The target is dihydrolipoamide acyltransferase from Desulfobacterales.

Target sequence: MKKIDLSGLKIGMENTLRIIVSKENSAEAVGYIGMPVLGTPHLVGVMETTCIFVHEFLPENYLTVGVANSMKHLSASPIGATIVSKSRLTAIEGRKLTYHIEVHDSVEKVAEGTHTRFIVDSRDFFENLERKKHKLGLT

Starting minibinder sequence: MFFERIRVREEDGYVYLTAEFYRRSDEGDKVLMSAEQHVAKDEPDFDKMVKAILRHFRKAFLAFLRRNQ

A model of the two together, with the target as the first chain:
Amino acid sequence: MKKIDLSGLKIGMENTLRIIVSKENSAEAVGYIGMPVLGTPHLVGVMETTCIFVHEFLPENYLTVGVANSMKHLSASPIGATIVSKSRLTAIEGRKLTYHIEVHDSVEKVAEGTHTRFIVDSRDFFENLERKKHKLGLT
Amino acid sequence: MFFERIRVREEDGYVYLTAEFYRRSDEGDKVLMSAEQHVAKDEPDFDKMVKAILRHFRKAFLAFLRRNQ
């Protein structure tokens, strides 16, 4: 396995993402009619998205892929609320990156969790993807 | 139509960079999404880290545009 220069990454790095709850990211958008609050699937997506900033600190031809999410959705946020997701890089173990994420609205904690990403060579990743596309009969 | 702006502030020895993604309206700018990262002012790699943060913001804005066509 090739060694990668990870000196651009520092444990403790943070990123904050602020979004507004809307019909499009609500529980109604995933089929929960009459529930005008931020949907849990979209919240998981926001938490993961908050962690991808590390790509710009990696050497050329490396990216990360998400491999695990663990979260608790602790309170509802109505349409119109602003949601703040903050991630912190807490561990680097070989090619495995671990983050802690907390999400708040203006009233309380909305979610808390961890996210795990794996650093991969982009060329290897896309070569493997092409092989799988062939095995699946896709072009 | 959507726009990006970058705001910079200093606080407690850190430089905070914020990207706001917004739409103009008759009532002013409406920020739909924003992202923020910070760098210590005495960071040995300050310029390099700021450049990486700005590259991330640009990619985040492009993704935002595709999602909000």

Every structure described here, and every gain, loss or lack of change in binding, is computed rather than measured.

On the binder's third strand, M33 rests against the target's L17 and I19. How does M33Y alter the way the binder recognises the target?

Prediction: Recognition worsens sharply. Y33 keeps the contact with L17 but loses I19, while binder M49 picks up target K10. A rigid aromatic ring probably fits this spot less well than flexible methionine. The starting sequence remains the working design.

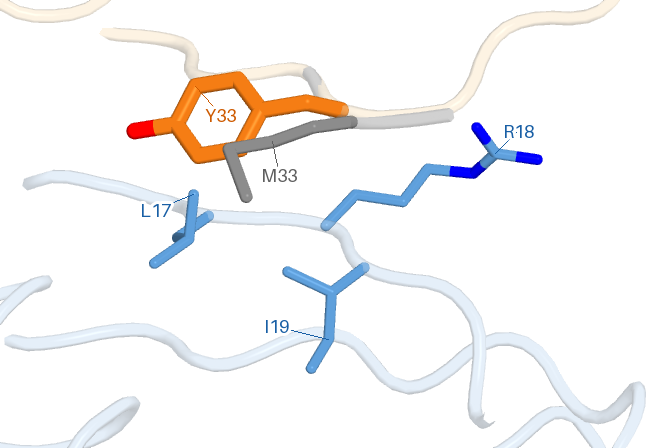
M33Y is shown with the old side chain in gray, the new one in orange, and target L17, R18 and I19 in blue. Here and below, any dashes link polar atoms that lie close in one sampled model; the text follows the consensus of the predictions, so the two can differ.

A60, in the binder's helix, makes no steady contact with the target. What does A60M do to the binder's affinity?

Prediction: It raises it. M60 reaches target L17, suggesting that the longer side chain covers hydrophobic surface that alanine cannot. A60M joins the working design.

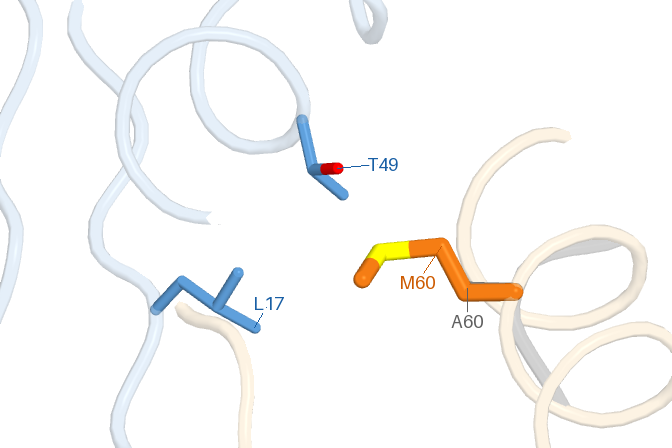
A60M is shown with target L17 and T49.

Binder Q37 lies against target N15 and F53, binder H38 touches target E14, and binder E43 forms a salt bridge with target K10. Does the Q37R/H38R/E43D variant show enhanced affinity over the working design?

Prediction: No, it is greatly diminished, and the mutations are dropped. The binder cannot be placed reliably, so there are no new contacts to inspect. Adjacent arginines may bring too much bulk and charge to the strand, but this design cannot separate the three changes.

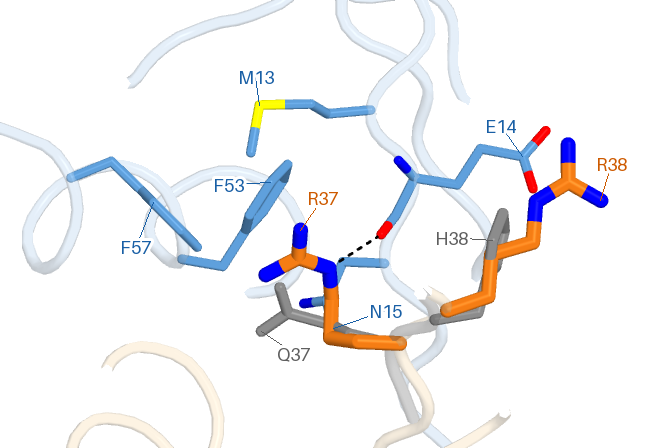
Q37R and H38R are shown with target M13, E14, N15, F53 and F57.

The binder's E43 reaches target K10 from a loop. How does E43D alone alter recognition?

Prediction: Recognition is essentially unchanged. The shorter aspartate keeps both the charge and the salt bridge. This points to one or both arginines as the likely trouble in the previous design. The working design retains E43.

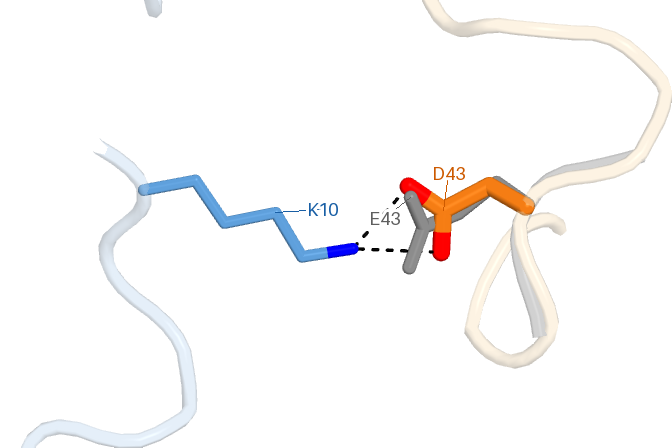
E43D is shown with target K10.

In the working design, binder M33 touches target L17. What does M33Q do to affinity?

Prediction: Nothing meaningful; affinity holds steady. Q33 lies against both L17 and I19 of the target. Glutamine resembles methionine in length and flexibility, which may let it fill the same space despite its polar tip. The mutation is not adopted here.

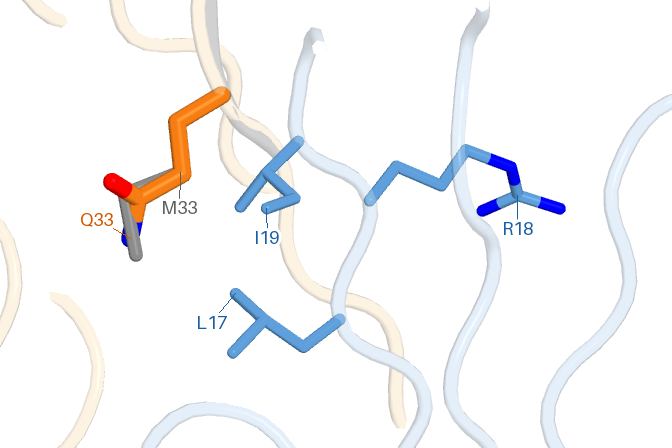
M33Q is shown with target L17, R18 and I19.

From the binder's helix, R55 leans on target E56, forms a salt bridge with it and hydrogen-bonds to its backbone. Does the R55P variant show enhanced affinity over the working design?

Prediction: No, it is much diminished, and no dependable bound arrangement emerges. Proline cannot supply arginine's polar interactions and tends to disrupt helices, so both effects may contribute. R55 stays.

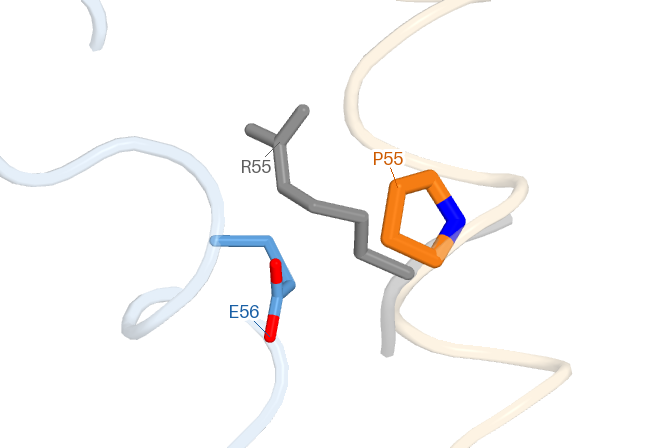
R55P is shown with target E56.

A52, also in the binder's helix, sits against target E56 and F57. How does A52E alter recognition?

Prediction: Recognition worsens severely, leaving the binder's position uncertain. Glutamate probably crowds a space suited to alanine while bringing a negative charge close to target E56. A52 is retained.

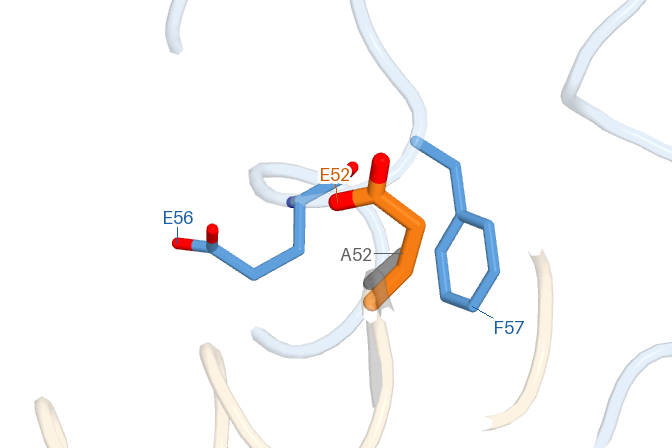
A52E is shown with target E56 and F57.

On the binder's third strand, A35 only grazes target T16 and L17. What does A35N do to affinity?

Prediction: It raises it. N35 hydrogen-bonds to target N15 and contacts target L17, while binder M60 gains a contact with target T49. The small amide seems to add a polar link beside the backbone hydrogen bonds that pair this strand with the target. The working design now carries A35N/A60M.

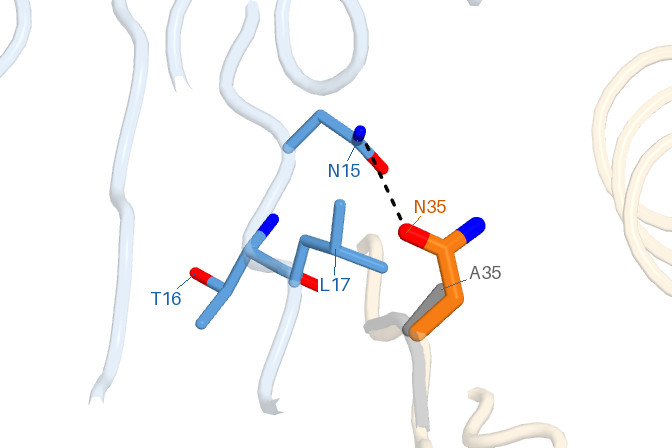
A35N is shown with target N15, T16 and L17.

The binder's helical K59 lies against target E56 and forms a salt bridge with it. Does the K59F variant show enhanced affinity over the working design?

Prediction: No, it is comparable. F59 touches target I52 instead, and binder M60 picks up target L17. The added hydrophobic contact may offset the lost salt bridge. K59F is not carried forward.

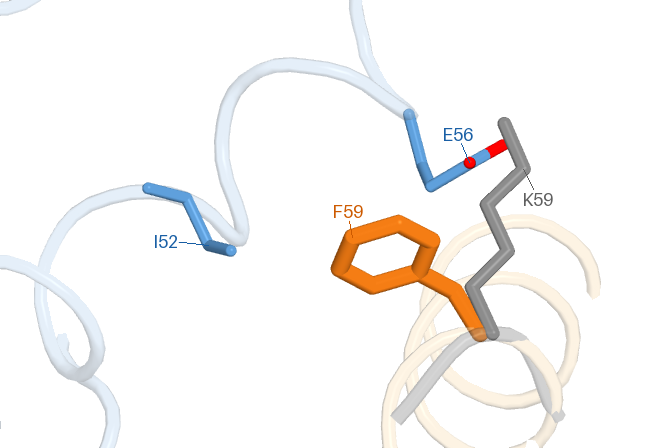
K59F is shown with target I52 and E56.

On the binder's strand, L32 skims target R18, I19 and I20. Binder N35 hydrogen-bonds to target N15 and touches L17, while M49 in the binder's helix meets target F57. How does L32P/N35M/M49I alter recognition?

Prediction: Recognition worsens. P32 contacts target I20, M35 keeps target L17, and I49 keeps target F57. Binder V31 also reaches I20, and binder R23 gains a hydrogen bond to target S22 and a salt bridge with target E24. However, binder positions 35 and 37 both lose hydrogen bonds to N15, and binder M60 leaves target T49. These losses may outweigh the gains, though no single mutation can be blamed. None is kept.

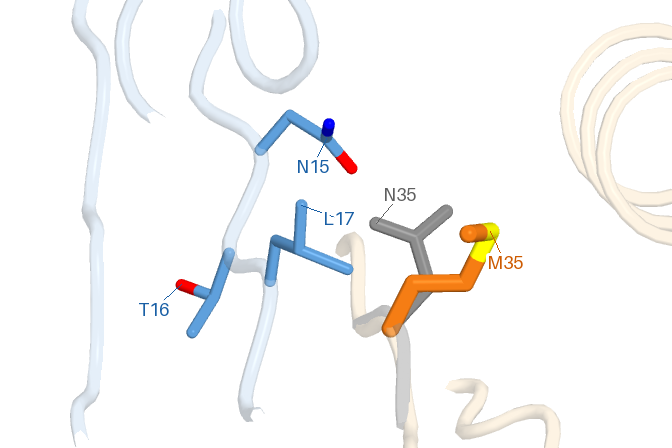
N35M is shown with target N15, T16 and L17.

Binder S34 pairs with target R18 through a hydrogen bond between their backbones. What does S34Y do to affinity?

Prediction: It lowers it greatly. Y34 preserves the backbone bond and lies against R18, but neighbouring binder N35 loses its hold on target N15 and L17. Accommodating the ring may shift the strand enough to disturb those contacts. S34 stays.

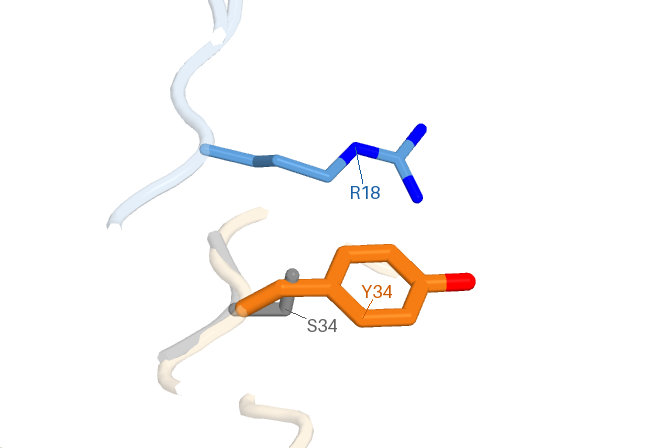
S34Y is shown with target R18.

Binder M33 currently touches target L17 and I19. In the helix, the binder's own F57 has no steady target contact, and its K59 lies against target E56 in a salt bridge. Does the M33Q/F57G/K59R variant show enhanced affinity over the working design?

Prediction: Yes, it is enhanced. Q33 keeps the same partners, and G57 likewise makes no steady contact. R59 preserves the salt bridge and both touches and hydrogen-bonds to target H55, although binder N35 loses contact with target L17. Arginine's reach is a plausible explanation, since M33Q alone was neutral earlier, but neither K59R nor F57G is tested alone. All three mutations enter the working design.

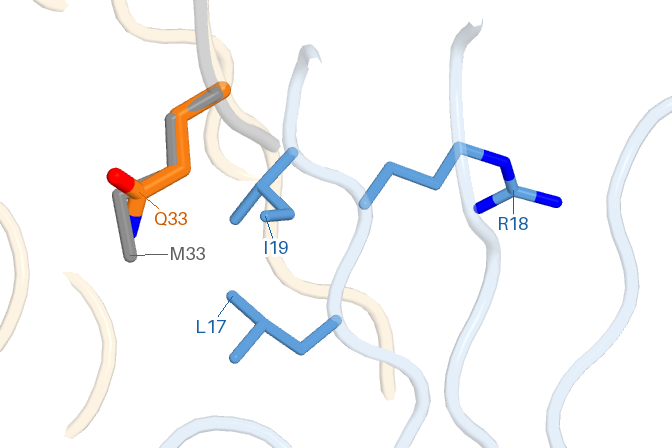
M33Q is shown with target L17, R18 and I19.

Binder S34 still makes its backbone hydrogen bond with target R18. How does S34K alter recognition?

Prediction: Recognition worsens. K34 keeps the bond and touches R18, but places positive charge beside it. Repulsion probably contributes, and since uncharged tyrosine also fares poorly, size may matter too. S34 is retained.

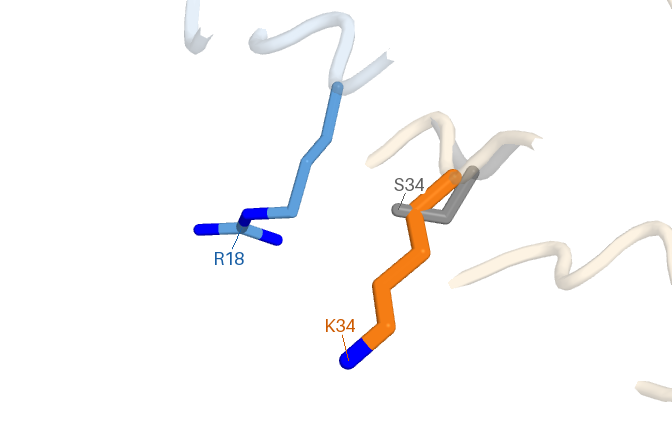
S34K is shown with target R18.

Binder Q33 spans target L17 and I19. What does Q33V do to affinity?

Prediction: Nothing meaningful; affinity holds steady. V33 touches only I19, and binder M60 loses target T49. The contacts do not explain why these losses cost so little, though valine's preference for strands may compensate. The working design keeps Q33.

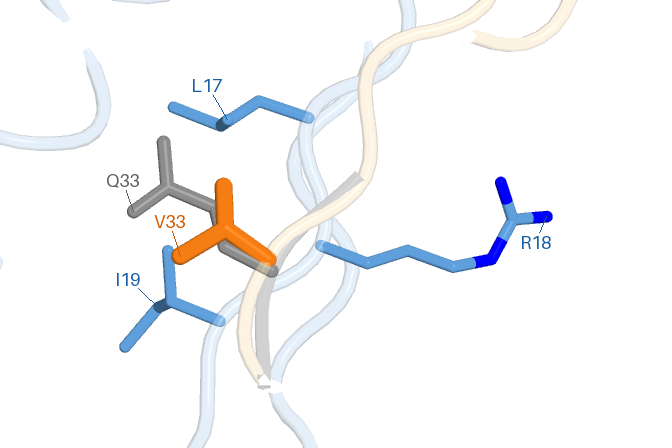
Q33V is shown with target L17, R18 and I19.

Binder R55 engages target E56 through packing, a salt bridge and a hydrogen bond to its backbone. Does the R55F variant show enhanced affinity over the working design?

Prediction: No, it is diminished. F55 still rests on E56 but makes neither polar interaction, and binder R59 loses its packing against target H55. Contact alone appears to be a poor substitute for arginine's charge and hydrogen bonding. R55 stays.

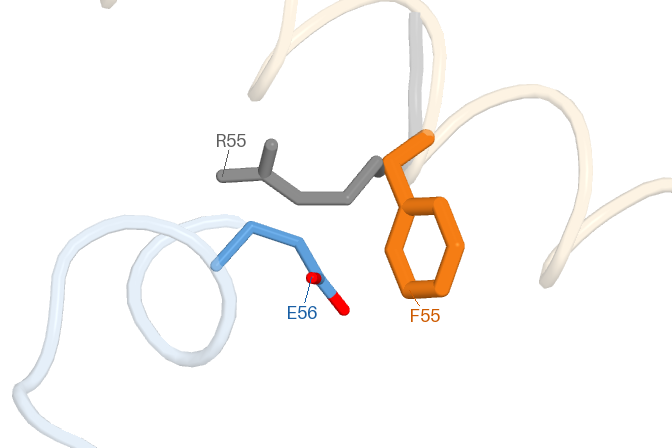
R55F is shown with target E56.

Binder N35 hydrogen-bonds to target N15, D45 in a binder loop brushes target K10, and binder M49 rests on target F57. How does N35L/D45Y/M49L alter recognition?

Prediction: Recognition worsens sharply, and no reliable complex is obtained. Leucine cannot make asparagine's side-chain hydrogen bond, which may contribute, but the effects of the three mutations cannot be separated. They are discarded.

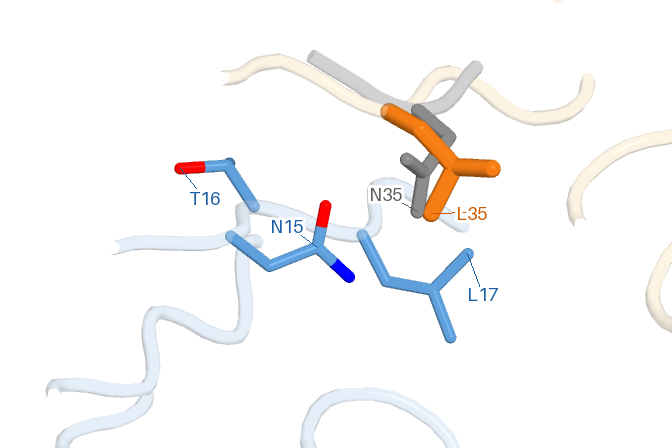
N35L is shown with target N15, T16 and L17.

The best design overall carries M33Q/A35N/F57G/K59R/A60M. It is predicted to bind far better than the starting design, and its interface is modelled with confidence.

Final sequence: MFFERIRVREEDGYVYLTAEFYRRSDEGDKVLQSNEQHVAKDEPDFDKMVKAILRHGRRMFLAFLRRNQ

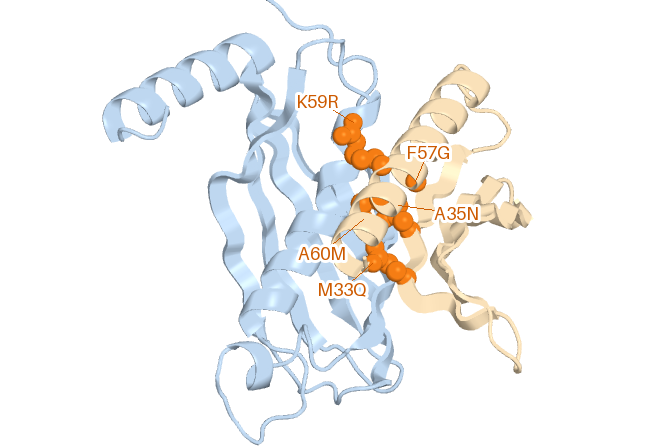
The final complex is shown with the target in pale blue, the binder in pale orange, and side chains that differ from the start as orange spheres.

The predictions favor a binder that pairs a strand with the target's strand and lays a helix against the target's helix. On the strand, the backbones of binder S34 and E36 bond to target R18 and T16. Small serine is preferred to tyrosine or lysine at binder position 34, and asparagine at 35 supplies a hydrogen bond to target N15. Binder position 33, over target L17 and I19, accepts methionine, glutamine or valine, but not tyrosine. Binder Q37 and H38 are best not replaced together by arginines, while either acidic residue at 43 can pair with target K10.

On the binder's helix, the predictions favor small alanine at 52, arginine at 55 for target E56, and a long hydrophobic side chain at 60, where methionine reaches target L17 or T49. Position 59 is more tolerant, with arginine linking target H55 and E56 in the best design. Binder M49 and H56 maintain contact with the target's hydrophobic I52, F53 and F57. The changes to avoid on this helix are glutamate at 52, beside the target's own glutamate, and phenylalanine or especially proline at 55.